Reading a nanobody interface on a TonB protein, one mutation at a time

The surface that our binder covers is a patch of strands and neighbouring loops on the energy transducer TonB from Dysgonomonas sp. BGC7, a protein of the family that passes energy to transporters in the bacterial outer membrane. The binder is a nanobody, a single antibody domain that reaches its target mainly through three loops, CDR1, CDR2 and CDR3. Every structure and every binding outcome discussed here is computed; none has been measured.

Target sequence: MTVEQMPSFPGGEAEMHKYIASNLKYPEKAKEEGIQGRVTVRFVVSKQGDITNTVILRGIDPECDKEVVRMLKSMPRWIPGSQDGKTVPVYYTIPIIFKLNN
Starting nanobody, the first parent sequence: QVQLVESGGGLVQAGGSLRLSCAASGSLSSNYLMGWYRQAPGKERELVAAITSRGYTNYADSVKGRFTISRDNAKNTVYLQMNSLKPEDTAVYYCNFEDISRPNYLVGYGGYWGKGTPVTVSS

Here is the predicted structure of the unmutated complex.
Amino acid sequence: MTVEQMPSFPGGEAEMHKYIASNLKYPEKAKEEGIQGRVTVRFVVSKQGDITNTVILRGIDPECDKEVVRMLKSMPRWIPGSQDGKTVPVYYTIPIIFKLNN
Amino acid sequence: QVQLVESGGGLVQAGGSLRLSCAASGSLSSNYLMGWYRQAPGKERELVAAITSRGYTNYADSVKGRFTISRDNAKNTVYLQMNSLKPEDTAVYYCNFEDISRPNYLVGYGGYWGKGTPVTVSS
Repeated sequence: MTVEQMPSFPGGEAEMHKYIASNLKYPEKAKEEGIQGRVTVRFVVSKQGDITNTVILRGIDPECDKEVVRMLKSMPRWIPGSQDGKTVPVYYTIPIIFKLNN
Repeated sequence: QVQLVESGGGLVQAGGSLRLSCAASGSLSSNYLMGWYRQAPGKERELVAAITSRGYTNYADSVKGRFTISRDNAKNTVYLQMNSLKPEDTAVYYCNFEDISRPNYLVGYGGYWGKGTPVTVSS
């Protein structure tokens, strides 16, 4: 079931990616071990725009997976989704990339 | 349509164990998340543990190391082994099935809930 208006990060997808790049902290042990990859995470954007109910659907490393959850909880309030003129809670799934290039 | 049947709740002393079962039937997608939420009186329903169709597990911090979620693919059944139970684990436990084939979807559509099984942990 699709939503008429999808929720969004303030300023749109570009600002979301910028926030992630700036706020995702590479766990030191994972960095030392060369662990890289894609963490797929699902969460709810509530009617109020808050991030709740975070679930890792595919992880790469316990510390990286934990950091994804921490980083998501640090996000500003999103613009909530809407249907028929009312805000509605929406499940949202994104990939979070851990990449070692300096 | 997905139907969920929960069992295994009850009264248990602190430090004891219970095993909850949730059997799923109907039109099951191949890409799903199944798990357990709980709700104590006056509190919001919270995730306890969930497992994906690929076997990735998630646990609430409050239950890590004490609870284990597992799945029997042949029976389409998930289990929650609850060890070292505490009075704060007292709640109604609800099985949940979510079709996660689509990355974004409305909460309440594409998801199914059991009726709940009460768990009471006495001191």

Residues are numbered sequentially along each chain as shown, not by an antibody scheme. What does the patch offer? Mostly greasy and aromatic side chains: the target's Val44, Val55, Ile56, Leu57, Val90, Tyr91 and Tyr92 in strands, with Met1, Val3, Met6 and Pro89 in loops. Arg42 and Arg58 add positive charge, and exposed strand backbone offers hydrogen bonds. In the starting model, the binder's CDR1 and CDR2 lie over target residues 55 to 59, while CDR3 runs along 89 to 93 and reaches the target's first residues. Each candidate below is compared with the parent sequence of the moment, and a mutation is carried forward only if the candidate replaces that parent.

1. Q: Where does the Leu106→Pro/Gly110→Tyr candidate land relative to the parent sequence? Both positions are in CDR3. The binder's Leu106 packs against the target's Val3 and Val88, while Gly110 has no steady contact.

A: Above it, by prediction, so both mutations are carried forward. Pro106 keeps Val3 but loses Val88, and Tyr110 lightly touches the target's Met1. The new aromatic contact may help, but the two mutations arrive together and neither can claim the gain alone.

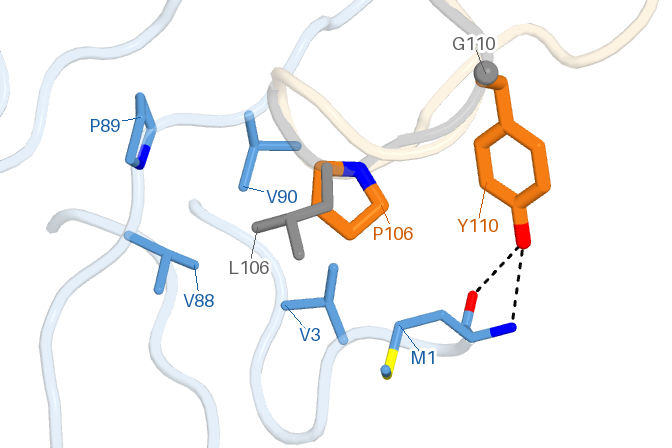
Close-up of Leu106→Pro/Gly110→Tyr, with the old side chains gray, the new ones orange, and the target's Met1, Val3, Val88, Pro89 and Val90 blue. Here and below, any dashes link polar atoms that lie close in one sampled model; the text goes by what most predictions agree on, which may be fewer bonds.

2. Q: What is the binding consequence of Met34→Arg for the target? Met34 is in CDR1 and has no steady contact with the target.

A: Reduced binding, according to the model, so the parent sequence stays. Arg34 touches nothing on the target either, so the contacts do not explain the loss. A likely reason lies inside the nanobody: this position is usually buried in the domain, where a charged side chain fits poorly.

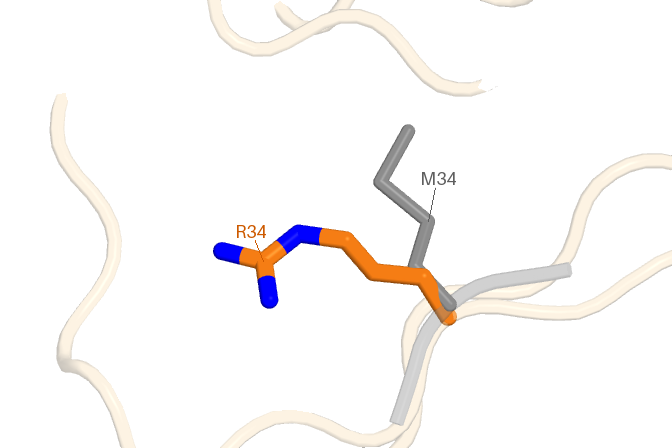
Close-up of Met34→Arg, where no target residue is close enough to be drawn.

3. Q: How does Asn58→Asp fare against the target compared with the parent sequence? Asn58, in CDR2, packs against the target's Ile56, and its side chain hydrogen-bonds to that residue's backbone.

A: It is predicted to fare worse, and Asn58 stays. Asp58 keeps the hydrogen bond but loses the packing. Elsewhere the binder's Leu33 gains packing on Leu57 and its Glu98 a hydrogen bond to Tyr91, yet these do not rescue the candidate. The probable cost is a negative charge set beside greasy Val55 and Ile56.

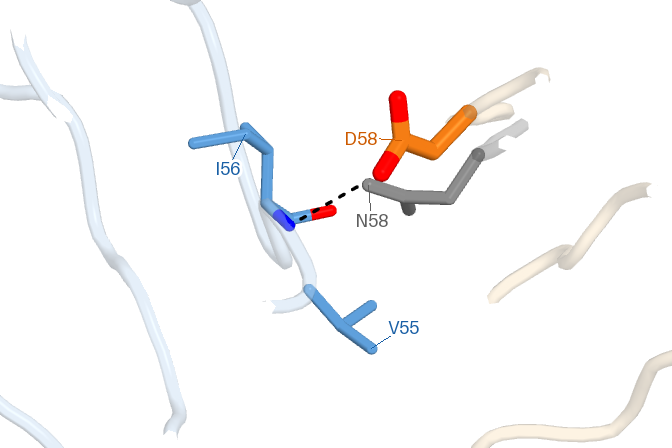
Close-up of Asn58→Asp beside the target's Val55 and Ile56.

4. Q: Is Tyr110→His something I'd regret ordering, binding-wise? Tyr110, brought in with the first candidate, makes only a light contact with the target's Met1.

A: Probably; binding is predicted to get worse, and Tyr110 stays. His110 makes the same light contact, while the binder's Glu98 gains a hydrogen bond to Tyr91 and its Pro103 packs against Thr93. The contact changes therefore don't account for the result. Perhaps the smaller, more polar ring is simply a poorer neighbour for Met1.

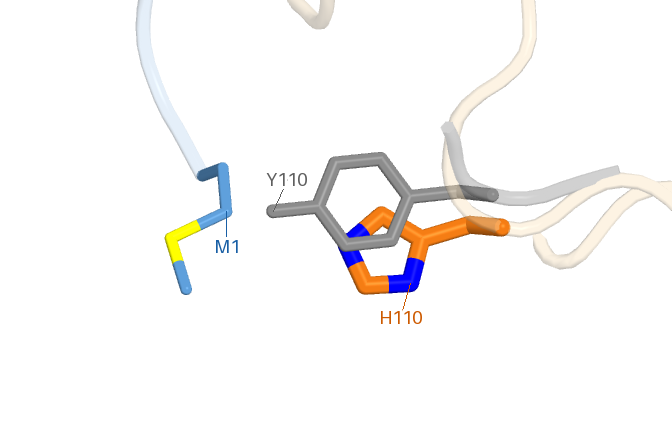
Close-up of Tyr110→His near the target's Met1.

5. Q: Is Tyr109→Ala a neutral change as far as binding goes? Tyr109 is the CDR3 neighbour of Tyr110, and it too packs against the target's Met1.

A: No, it's beneficial in the computed comparison, and Ala109 joins the parent sequence. The puzzle is that Ala109 has no steady contact with the target, so a contact has gone and the prediction has still improved. Contacts alone cannot explain that. One possibility is that a large ring here was crowding its surroundings.

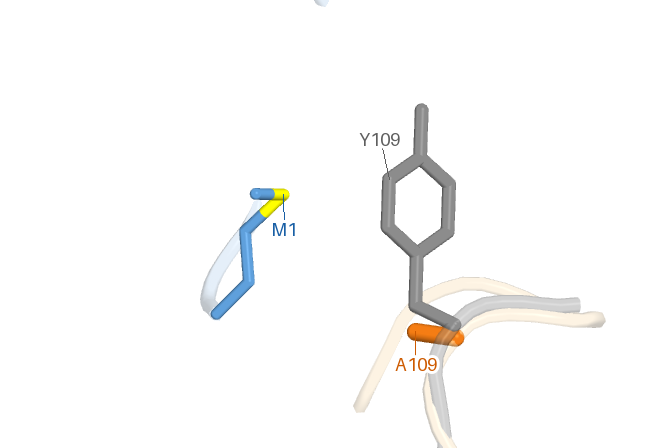
Close-up of Tyr109→Ala near the target's Met1.

6. Q: Would you classify the effect of Val107→Phe on binding as increased, decreased or unchanged? Val107, in CDR3, packs against the target's Val44, Pro89, Val90 and Tyr91, and its backbone hydrogen-bonds with that of Pro89.

A: Decreased, by prediction, so Val107 stays. Phe107 keeps the backbone bond and most of the packing but loses Val90. Nearby, Pro103 loses its backbone hydrogen bonds to Thr93 and Tyr105 its bond to Arg42; a new bond from Leu47's backbone to Asn53 does not make up for them. The bulkier ring probably disturbs a closely fitted stretch of CDR3.

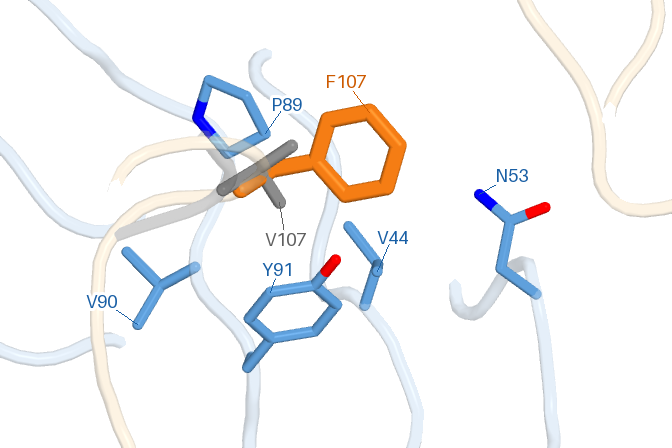
Close-up of Val107→Phe with the target's Val44, Asn53, Pro89, Val90 and Tyr91.

7. Q: Where does the Arg102→Lys candidate land relative to the parent sequence? Arg102, in CDR3, only grazes the target's Met1.

A: On par, the model suggests, and the parent sequence keeps Arg102. Lys102 has no steady contact with the target. The swap preserves the positive charge and gives up very little touch, which fits a result of no real change.

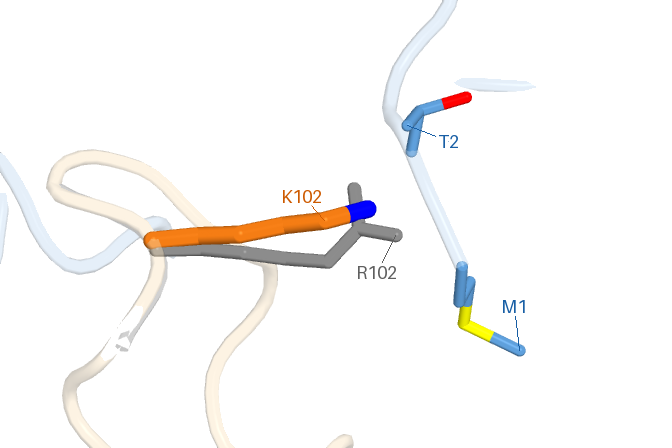
Close-up of Arg102→Lys near the target's Met1 and Thr2.

8. Q: What does Asn58→Lys do to binding? We are back at the CDR2 position where Asn58 packs against the target's Val55 and Ile56 and its side chain hydrogen-bonds to the backbone of Ile56.

A: Strongly reduced binding is predicted, and Asn58 stays. Lys58 turns to Thr54 instead, packing there and hydrogen-bonding to its backbone. The binder's Tyr56 gains a hydrogen bond to the backbone of Gly59 but loses its packing on Ile56 and its bond to Asp65. A long, charged side chain seems a poor replacement for a compact, neutral one on this greasy strand.

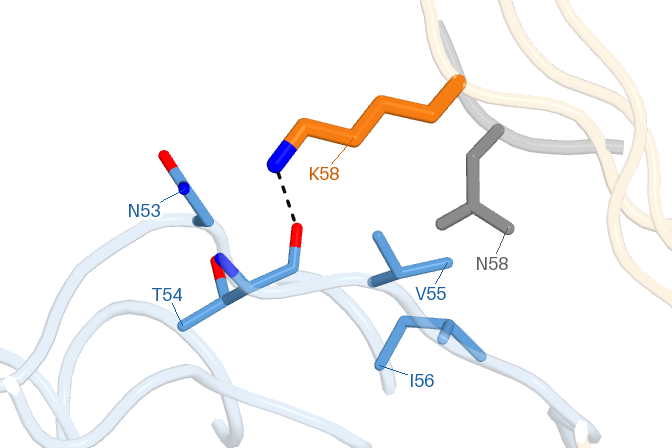
Close-up of Asn58→Lys with the target's Asn53, Thr54, Val55 and Ile56.

9. Q: How does Tyr110→Pro fare against the target compared with the parent sequence? In the current parent model, Tyr110 packs against the target's Met1, and its side chain hydrogen-bonds to the backbone of Met1.

A: It is expected to fare much worse, and Tyr110 stays. Pro110 has no steady contact with the target. Pro103's backbone bonds to Thr93 and Tyr105's bond to Arg42 vanish as well, while the binder's Tyr37 picks up a bond to Arg42. Proline has neither the aromatic ring nor the hydroxyl of tyrosine, which probably accounts for part of the loss.

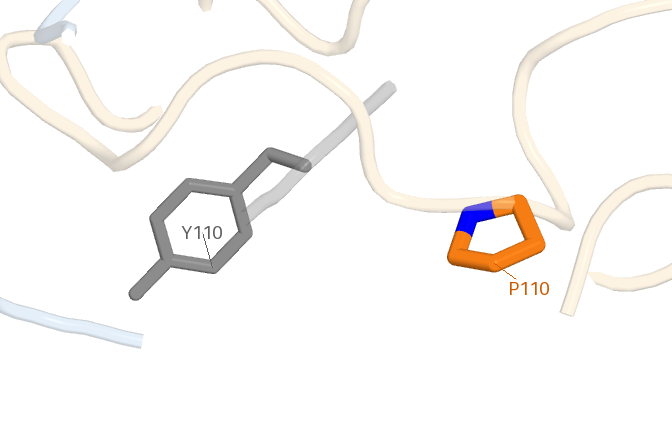
Close-up of Tyr110→Pro, with the old binder laid onto the new pose and no target residue close enough to be drawn.

10. Q: Is Asn58→Leu something I'd regret ordering? The same Asn58 packs against Val55 and Ile56 and holds the backbone of Ile56 with its side chain; leucine would be greasy, like its neighbours.

A: Probably; the model has binding much worse, and Asn58 stays. Leu58 packs against Val55 alone. Tyr56 gains a bond to the backbone of Gly59 but again loses Ile56 and Asp65. Leucine cannot make the side-chain hydrogen bond that asparagine makes, and matching the greasy surroundings does not appear to compensate.

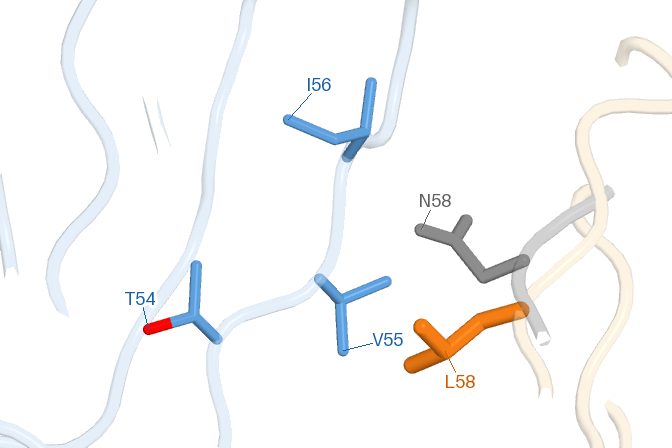
Close-up of Asn58→Leu with the target's Thr54, Val55 and Ile56.

11. Q: Is Arg102→Asn/Tyr110→Phe a neutral change as far as binding goes? Arg102 grazes the target's Met1, while Tyr110 packs against it and hydrogen-bonds to its backbone.

A: No, it's detrimental by prediction, and neither mutation is kept. Asn102 and Phe110 both lack steady contact with the target, although Pro103 now packs against Thr93. Phenylalanine has no hydroxyl with which to keep the bond to Met1, a plausible cause. Still, Asn102 also removes a positive charge, and this pair cannot tell us how the loss is shared.

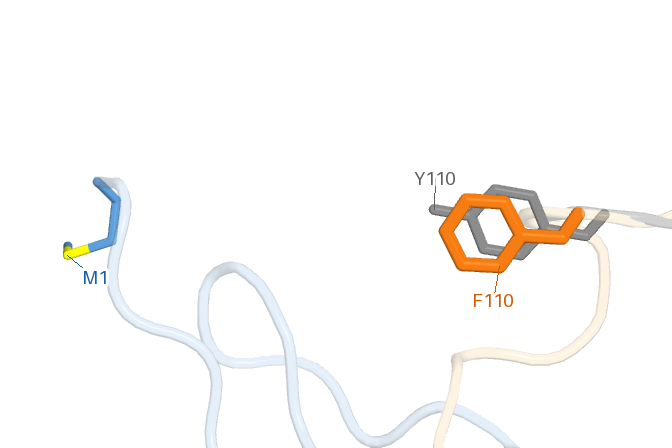
Close-up of Tyr110→Phe, one of this candidate's two mutations, near the target's Met1.

12. Q: Does Glu98→Gly leave binding increased, decreased or unchanged? Glu98, at the start of CDR3, packs against the target's Tyr91.

A: Decreased, in the model's estimate, so Glu98 stays. Gly98 has no side chain to offer Tyr91. There are gains, with Leu33 packing on Leu57 and Leu47 both packing on Asn53 and bonding to it through its backbone, but Tyr56 loses its packing on Leu57 and Arg58. Losing the side chain at 98 is the simplest explanation.

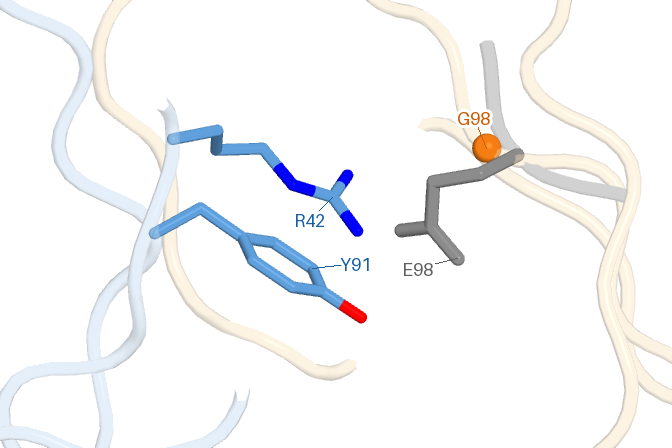
Close-up of Glu98→Gly near the target's Arg42 and Tyr91.

13. Q: Where does the Val107→His candidate land relative to the parent sequence? Val107 still packs against Val44, Pro89, Val90 and Tyr91, with its backbone bonded to that of Pro89.

A: Far below it, by prediction, and Val107 stays. His107 keeps the backbone bond and even gains a hydrogen bond to Tyr91, but it loses Val90, and Tyr105 loses its bond to Arg42. One added bond does not offset the change, probably because a polar ring suits this greasy pocket badly.

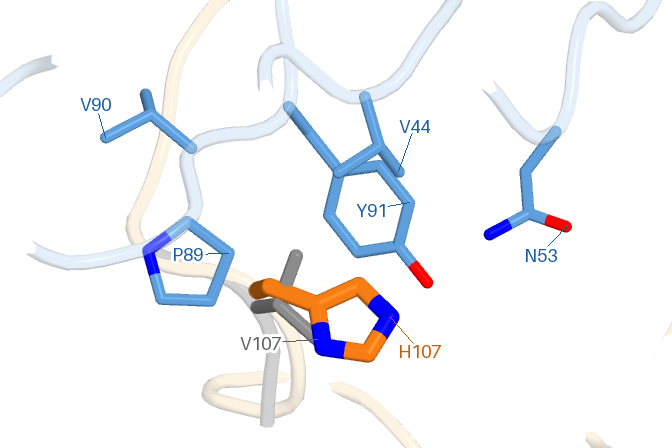
Close-up of Val107→His with the target's Val44, Asn53, Pro89, Val90 and Tyr91.

14. Q: What is the binding consequence of Asn104→Leu? Asn104, in CDR3, packs against the target's Met6 and Tyr92, and its side chain hydrogen-bonds to the backbone of Thr93.

A: Essentially unaltered binding is predicted, and the parent sequence keeps Asn104. Leu104 gives up the hydrogen bond but packs against Met6, Pro7, Val90 and Tyr92. Pro106 also reaches Thr2, and Ala109 reaches Met1. The extra greasy contact seems roughly to pay for the lost bond.

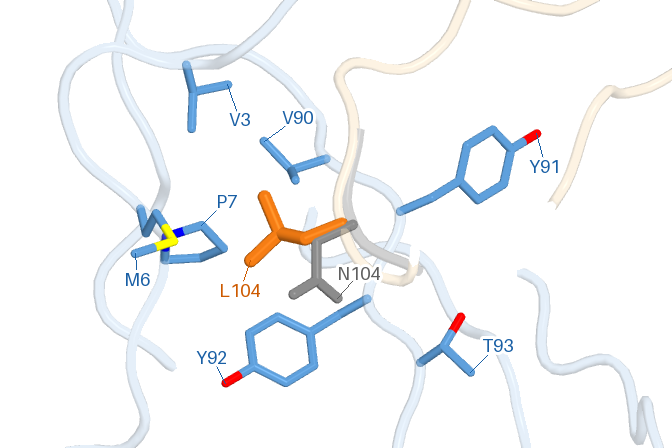
Close-up of Asn104→Leu with the target's Val3, Met6, Pro7, Val90, Tyr91, Tyr92 and Thr93.

15. Q: How does Pro103→Leu fare against the target compared with the parent sequence? Pro103, in CDR3, meets the target's Thr93 through hydrogen bonds from its backbone.

A: It is predicted to fare better, and Leu103 joins the parent sequence. Leu103 keeps a backbone hydrogen bond to Thr93 and adds side-chain packing on the same residue. Leu33 also gains packing on Leu57, while Tyr105 loses its bond to Arg42. The larger, flexible greasy side chain probably covers Thr93 better than proline did.

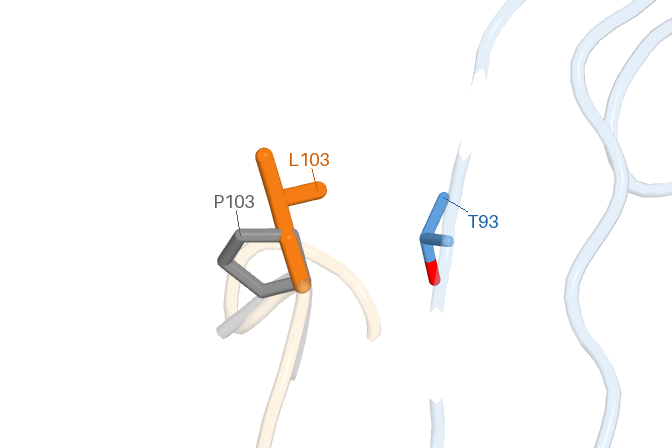
Close-up of Pro103→Leu beside the target's Thr93.

16. Q: Is Met34→Arg/Tyr56→Val something I'd regret ordering? Met34 has no steady contact with the target. Tyr56, in CDR2, packs against Leu57, Arg58 and Gly59, and its side chain hydrogen-bonds to the backbone of Gly59.

A: Probably; predicted binding gets worse, and neither mutation is kept. Arg34 again touches nothing on the target, and Val56 only brushes Ile56 and Leu57. Valine lacks both the ring and the hydroxyl of tyrosine, so a loss here makes sense. But Met34→Arg was already unfavorable alone, so the blame cannot be assigned.

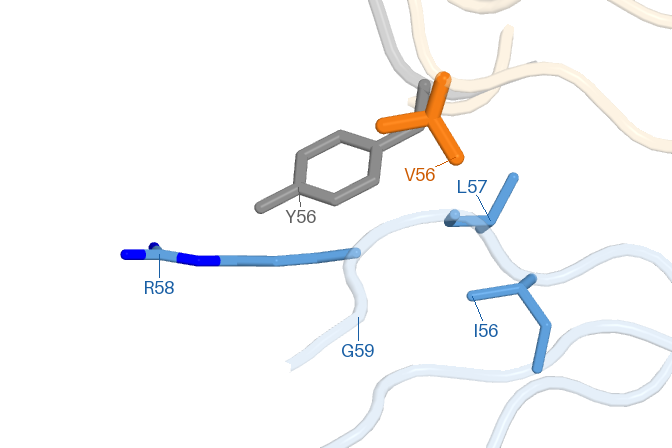
Close-up of Tyr56→Val, one of this candidate's two mutations, with the target's Ile56, Leu57, Arg58 and Gly59.

The last parent sequence is therefore the overall best. It carries Leu106→Pro, Gly110→Tyr, Tyr109→Ala and Pro103→Leu, and is predicted to bind far better than the starting nanobody, with moderate confidence in the modelled interface.

Final nanobody: QVQLVESGGGLVQAGGSLRLSCAASGSLSSNYLMGWYRQAPGKERELVAAITSRGYTNYADSVKGRFTISRDNAKNTVYLQMNSLKPEDTAVYYCNFEDISRLNYPVGAYGYWGKGTPVTVSS

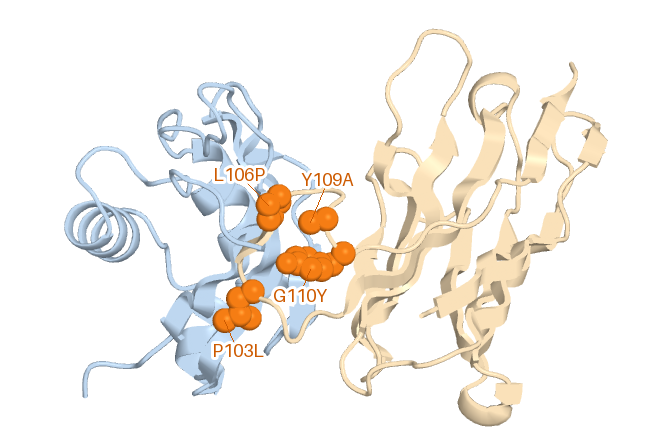
The whole final complex, with the target pale blue, the binder pale orange, and the side chains that differ from the start shown as orange spheres.

So what does this target want from a binder? The predictions favor a compact, neutral side chain at binder position 58 that can both pack on Val55 and Ile56 and hydrogen-bond to the strand backbone. Asparagine does this; aspartate, lysine and leucine all lose. At 107 they favor valine, small and greasy, among Val44, Pro89, Val90 and Tyr91, and they disfavor the rings of phenylalanine and histidine. At 110 they favor tyrosine, which can pack on Met1 and bond to its backbone; histidine and proline fall short, and phenylalanine was seen only alongside another mutation.

At 103, leucine over Thr93 looks better than proline, and at 109 alanine looks better than tyrosine, for reasons the contacts leave open. Glutamate at 98 is worth keeping over glycine. Position 104 tolerates either asparagine or leucine, and 102 accepts lysine in place of arginine. Proline at 106 belongs to a favorable pair but was never tested alone, and tyrosine at 56 looks useful without having been isolated. Finally, avoid arginine at 34: a position that never touches the target can still cost predicted binding.